# Shaping a minibinder against an actinomycete oxidase-like protein

The target is a pyridoxamine 5'-phosphate oxidase N-terminal domain-containing protein from Actinomycetes.

Target sequence: MPTPTLTALAHERFVSLTTSRRDGRGVATPVWVARDGDALVVITPEGTGKLKRLRHTSRVTLRPCDRRGRVAPDAPTVEGTATVSDDPWTVSRVREILAAKYGLEFRVFMAIERILKRGNPSRAVITIR

Starting binder sequence: DPLDELLGEKGSLASLIEIILEFREAYREKNKERAEEIIEEFQKAFPNMSSVVFYNYYDDLRD

The predicted pose of the binder on its target:
Amino acid sequence: MPTPTLTALAHERFVSLTTSRRDGRGVATPVWVARDGDALVVITPEGTGKLKRLRHTSRVTLRPCDRRGRVAPDAPTVEGTATVSDDPWTVSRVREILAAKYGLEFRVFMAIERILKRGNPSRAVITIR
Amino acid sequence: DPLDELLGEKGSLASLIEIILEFREAYREKNKERAEEIIEEFQKAFPNMSSVVFYNYYDDLRD
């Protein structure tokens, strides 16, 4: 089966994003993902592990996954390079892109996060090319 | 009802809130094993919802 392009992964409902520890070991997390031009975008709260790892290692891998984060054994692996922005304009624009893709599920996600953090956390955008 | 579909046949808003609060406590305590158990409970109780939000914070416990 052909390996999808990076931006073709935006057709997936969920993607497993692997970021690397300093020792090279990968840490996989399921993410919501959307297309932004020639790139993929992910939004995540500031201070999370994936952002800490991206500070020192920008290379990432992505695989399709289910809503539980489970990756099928034969799922394709796509490589990319991640950059991070917390610019308010970028965060707001990407939030709108994700809200359009996920609908009610996105609003529920935001509500859960407000309960978990006792407020509305600051967020960053991960852009993957 | 879109919310009823997302919560599923066995889920309720009250039980969802309870799981969120239990996860928050486990996260605050840095209790990685309890946090993982709660994610598994969530996945069983709410099969139509994604676990992405919980994994954002569980990810912190894996470093």

Every structure and shift in binding described here is a computational prediction, not an experimental measurement.

## The central loop and its neighboring helices

The first candidate, S50A, changes a binder loop serine that rests against target F14 and R67 and hydrogen-bonds to W32 and, through its backbone, E105. In the complex, the change is predicted to be affinity-neutral. Alanine keeps only the F14 contact, so those hydrogen bonds appear dispensable. The starting design remains the incumbent, the best so far.

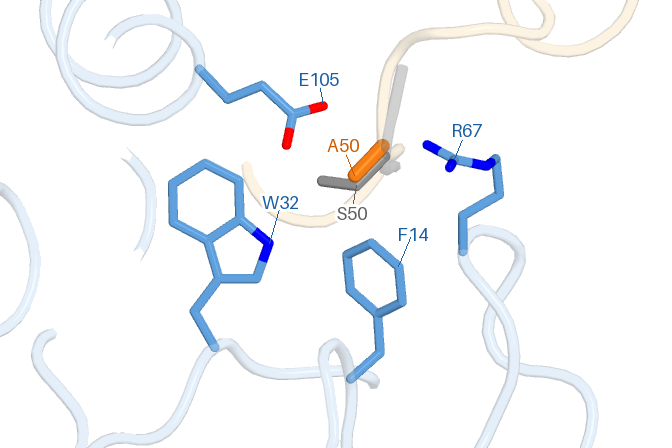
S50A beside target F14, W32, R67 and E105, with the old side chain gray, the new one orange and target residues blue. In every panel, a dashed line is a polar contact in that particular model; the text follows the consensus of the predictions, so the two can differ.

The binder is next changed by L6V and N56F. In helix 1, L6 touches target E105 and V108; in helix 4, N56 meets target P45 and hydrogen-bonds to K50. What follows for predicted binding is no net effect. The ring reaches target V31, T44 and F109, but this packing may only offset the lost hydrogen bond.

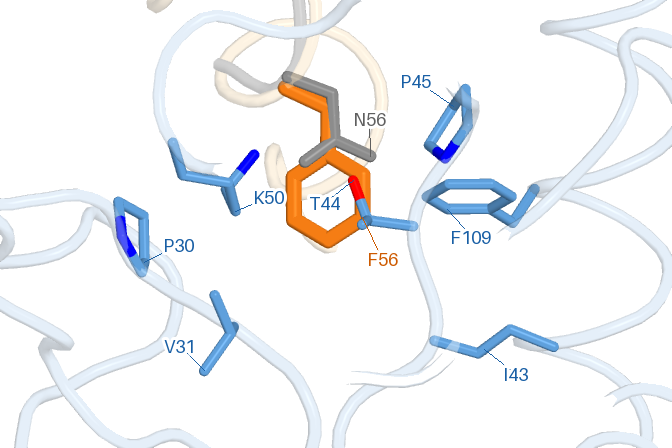
N56F among target V31, T44, P45, K50 and F109.

V52W changes a helix 4 valine nestled among target P30, V31, W32 and F109, while R62V changes a tail arginine touching target R21, V27 and A28. It would seem that the pair leaves predicted affinity lower. Tryptophan finds no additional partners and V62 loses steady contact, so crowding or a released tail could be responsible.

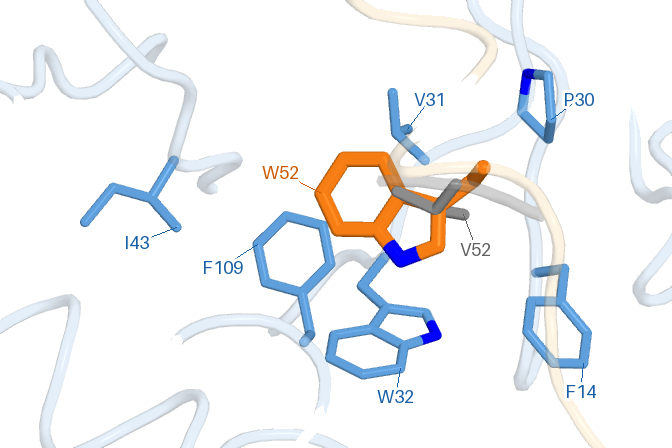
V52W against target P30, V31, W32 and F109.

P2E replaces a helix 1 proline that grazes target L104. The variant is predicted to enhance affinity, and it becomes the incumbent. Glutamate also only grazes L104, and the small shifts elsewhere offer no clear explanation. A negative charge may simply suit the start of a helix.

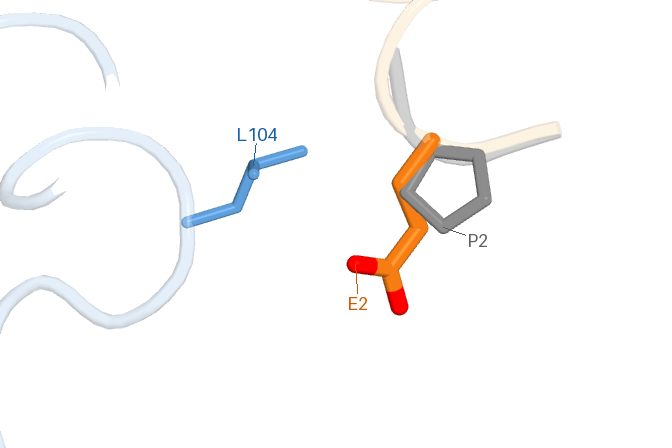
P2E near target L104.

K44E reverses the charge of a helix 3 lysine that brushes target R68. The computed result is no net effect on binding. Glutamate also makes little contact, perhaps too little for the opposite charges to matter.

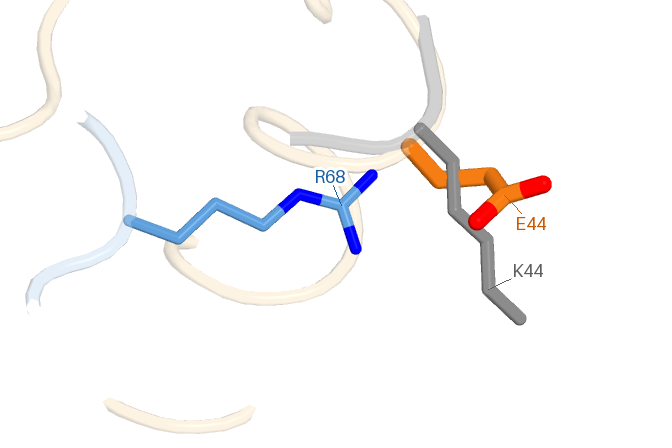
K44E near target R68.

M49L swaps a loop methionine lying at the edge of target R67, V108 and I112. This seems to leave modelled affinity where it was. Leucine settles against V108, apparently an even trade between hydrophobic side chains.

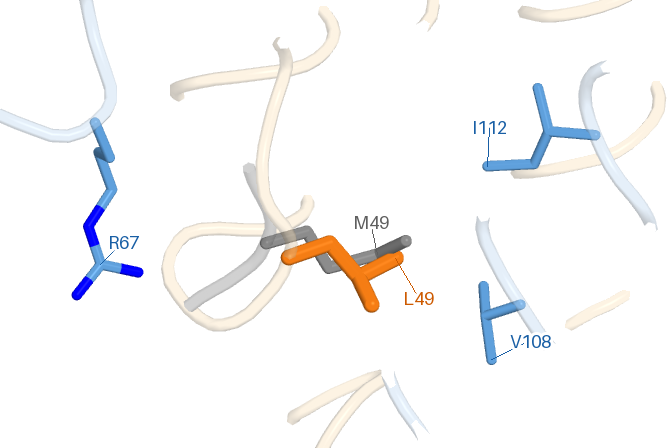
M49L beside target R67, V108 and I112.

## Helix 2 and the C-terminal end

Next come I20L, R24I and D63E. In helix 2, I20 touches target I112, I115 and L116, and R24 meets target L116 and R118 while hydrogen-bonding to the I115 backbone. The tail's D63 forms salt bridges with target R21 and R53. The combination is predicted to reduce affinity. L20 keeps only I112, I24 only L116, and E63 only R53; any of these losses could contribute.

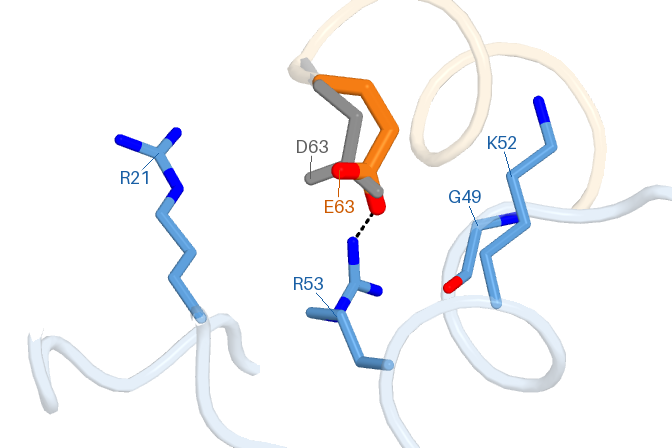
D63E near target R21, K52 and R53.

Another candidate combines I20T, M49L and R62L. Binder I20 sits on target I112, I115 and L116, M49 makes only glancing contacts, and R62 hydrogen-bonds to target R21 and A28. What follows is a predicted enhancement of binding, and all three changes carry forward. L62 keeps the backbone bond to R21 and leans on target V27, L49 meets target E105 and F109, and binder L16, I17 and L21 join T20 on the target's I112/L116 patch. Broader packing may explain the gain, although no single change can be credited, and M49L alone was neutral.

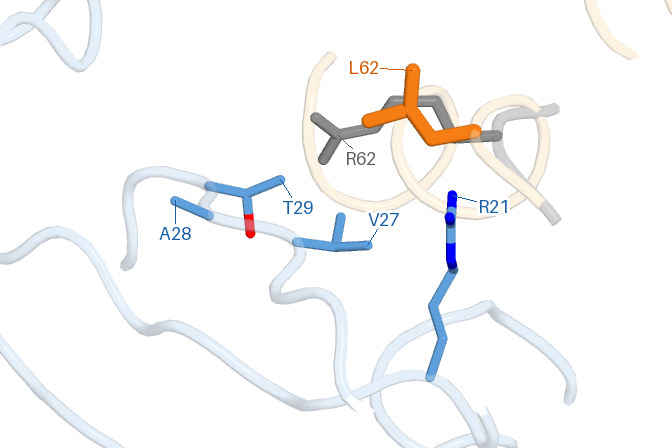
R62L beside target R21, V27, A28 and T29.

R28E in helix 2 and L61F in helix 4 alter residues with no lasting target contact. Together they appear to leave computed affinity higher, making this the incumbent. E28 forms a salt bridge with target R118, while F61 stays unengaged. Charge pairing is the likelier reason, though neither change is tested alone.

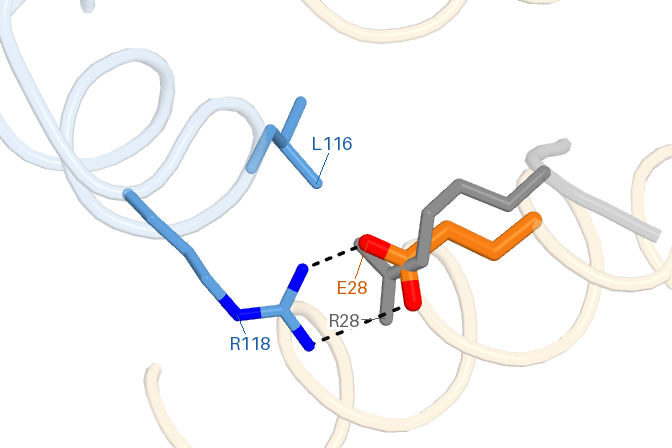
R28E near target L116 and R118.

T20D, Q43I and D59S arrive together. Binder T20 touches target I115 and L116, and Q43 touches target R68. D59, in helix 4, meets target T29, hydrogen-bonds to the G49 and K50 backbone, and pairs with the charges of K50 and R53. The variant is predicted to be strongly affinity-reducing. I43 retains R68, but S59 holds only T29, and D20 puts a charge against target I112 and L116. Both the dismantled polar network and the charge on a greasy surface are plausible costs.

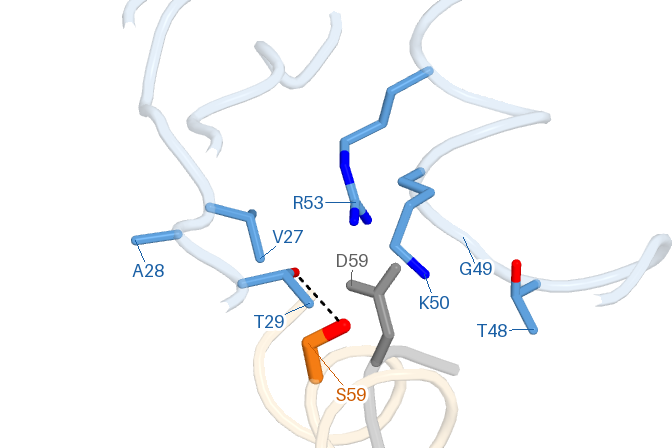
D59S among target T29, G49, K50 and R53.

## The central loop, the outer surface and helix 4

P47S changes a binder loop proline that skims target R67. No net effect on binding is predicted. Serine's backbone gains a hydrogen bond to R67, which may do little more than replace a bond to water.

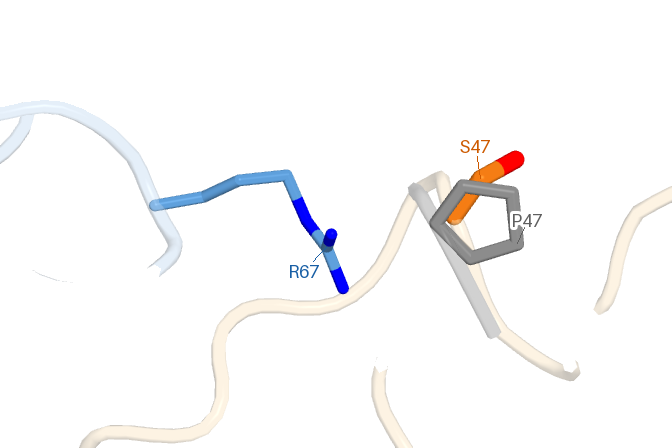
P47S beside target R67.

E18R reverses the charge of a helix 2 residue with no steady target partner. Expected affinity seems to stay where it was. Arginine finds no partner either, which probably explains the indifference.

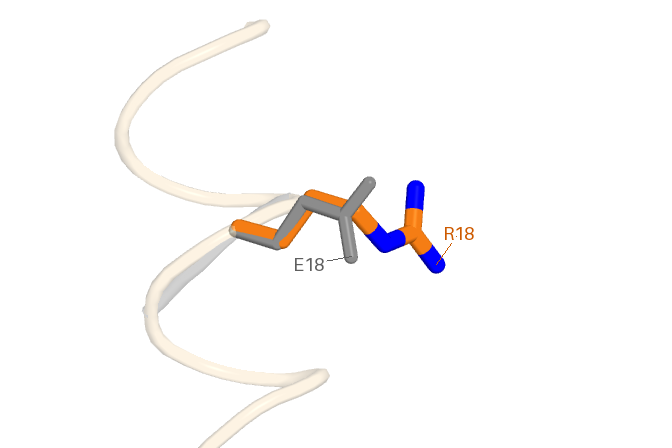
E18R, with no target residue close enough to be drawn.

The next candidate carries E2A, S50N and Y57P. Binder E2 now rests on target L104, and S50 contacts target F14, W32, R67 and E105. Y57 lies against target P45, E113, L116 and K117, hydrogen-bonding to E113. The variant is predicted to reduce affinity greatly. No reliable bound arrangement emerges, so its contacts cannot be read. Proline is the natural suspect because it removes a well-packed ring and can break helix 4, but its effect is not isolated.

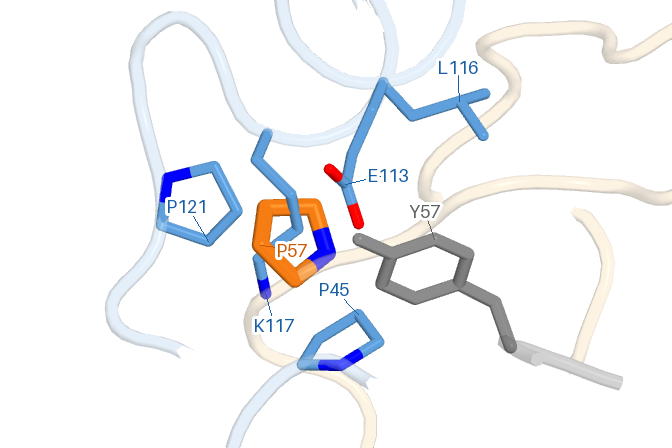
Y57P laid onto the earlier design's pose, beside target P45, E113, L116 and K117.

The binder is changed by D60S, at a helix 4 aspartate that hydrogen-bonds to the backbone of target G49. Modelled binding shows no net change. Serine only brushes G49, suggesting that this bond adds little.

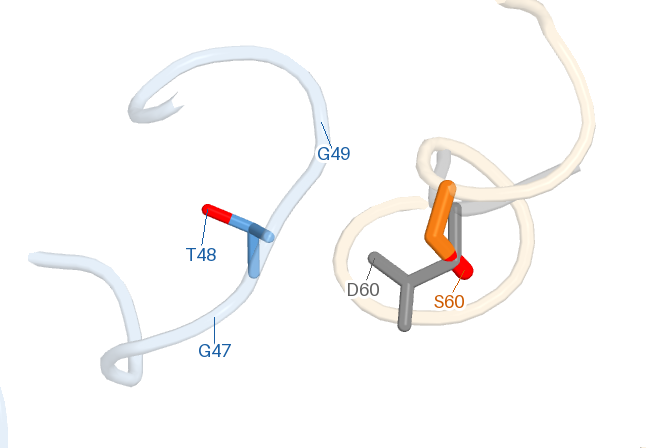
D60S near target G47, T48 and G49.

D60S returns with N56D, changing both that aspartate and the asparagine that contacts target P45 and K50. The pair would seem to leave predicted affinity lower. D56 gains a salt bridge with K50 but sits near the negative charge of target E113. Since D60S alone is neutral, N56D is the likely cause, perhaps through repulsion or the cost of burying a charge.

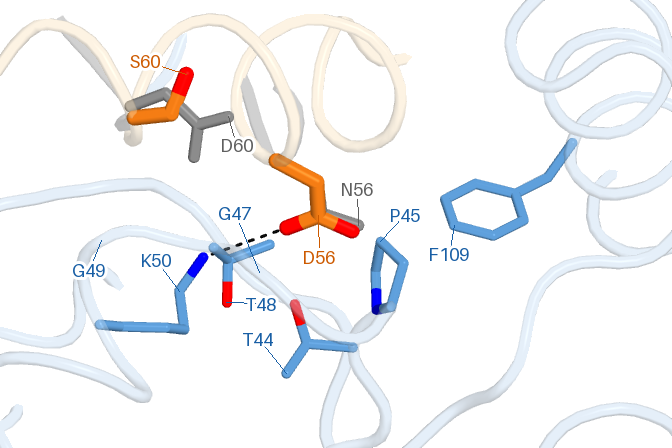
N56D and D60S beside target P45, G49, K50 and F109.

## The tail and the hydrophobic face

E2I, L16F and D63Y alter binder residues that touch, respectively, target L104, target I112, and target R21 and R53. In the complex, this variant is predicted to weaken affinity sharply. I2 keeps L104 and F16 adds target V108, while Y63 trades its salt bridge and hydrogen bond for contact with target K52. Removing acidic residues may be costly, though the bulk of F16 could also matter.

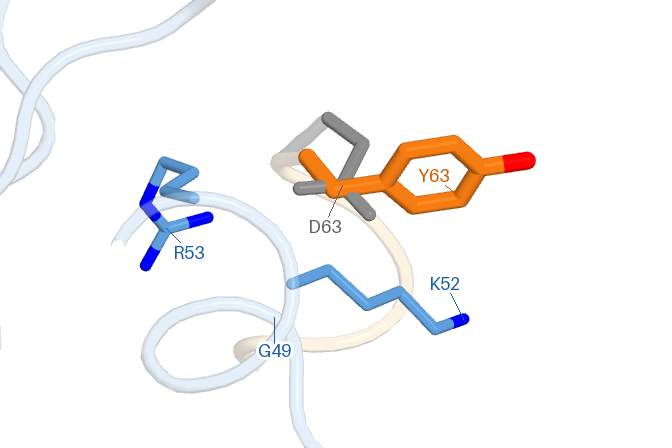
D63Y near target G49, K52 and R53.

K44E is now paired with F54L. Binder K44 grazes target R68, and F54, in helix 4, covers target I112 and L116. What follows for computed binding is no net effect. This time E44 forms a salt bridge with R68, while L54 nearly loses touch with its partners. The effects may cancel, or both may be small.

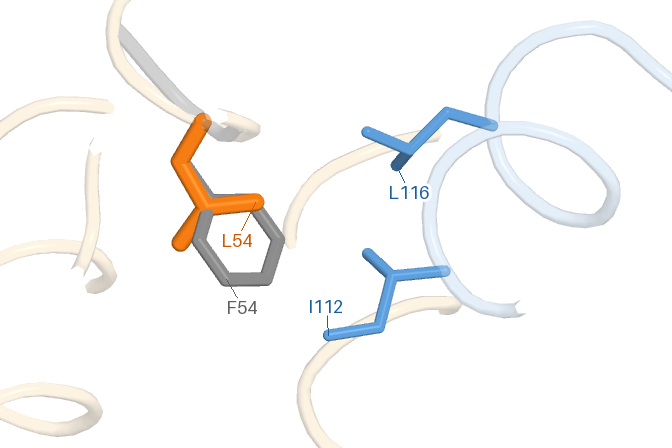
F54L beside target I112 and L116.

V53M changes a helix 4 valine set against target F109, I112 and E113, and D63R reverses the tail charge paired with target R53. It appears that they leave predicted affinity lower. Methionine adds target L116, but R63 loses the salt bridge and approaches the positive target K52. Charge mismatch is a likely reason, with crowding by methionine also possible.

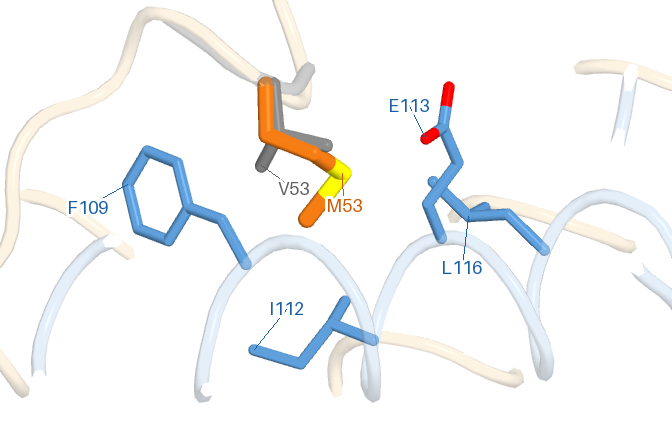
V53M among target F109, I112, E113 and L116.

## What this target wants from a binder

The best design carries P2E, I20T, R28E, M49L, L61F and R62L. It is predicted to bind far better than the starting design, with a confidently modelled interface.

Final binder sequence: DELDELLGEKGSLASLIEITLEFREAYEEKNKERAEEIIEEFQKAFPNLSSVVFYNYYDDFLD

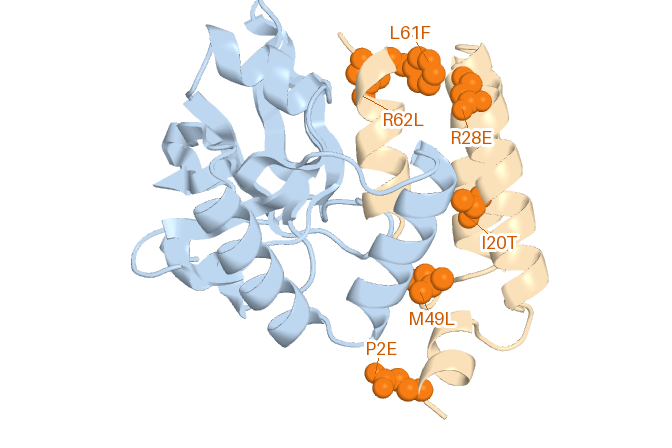
The whole final complex, with the target pale blue, the binder pale orange and side chains that differ from the start as orange spheres.

The predictions favor a hydrophobic center built on binder helix 4: compact valines at 52 and 53 against target W32, F109 and I112, and tyrosine at 57 reaching target P45 and E113. Helix 2 extends this surface over target I112, I115 and L116, with threonine at 20 among hydrophobic neighbors. Leucines at binder 49 and 62 fit the same picture, although their benefit appears only in a combination with I20T.

Around that center, the predictions favor well-placed acids: binder D59 by target K50 and R53, D63 by target R53, E28 by target R118, and E2 at the start of helix 1. Every candidate that replaces D59 or D63 fares worse, though always with other changes present. Binder positions 18, 44, 47 and 60 tolerate the single substitutions tried, as 50 does alanine.

The modelled results argue against aspartate at binder 56 and, less directly, against aspartate at 20, tryptophan at 52 and proline at 57. Extra contacts alone are not enough: the favored side chains match the size and charge of their surroundings while keeping helix 4 intact.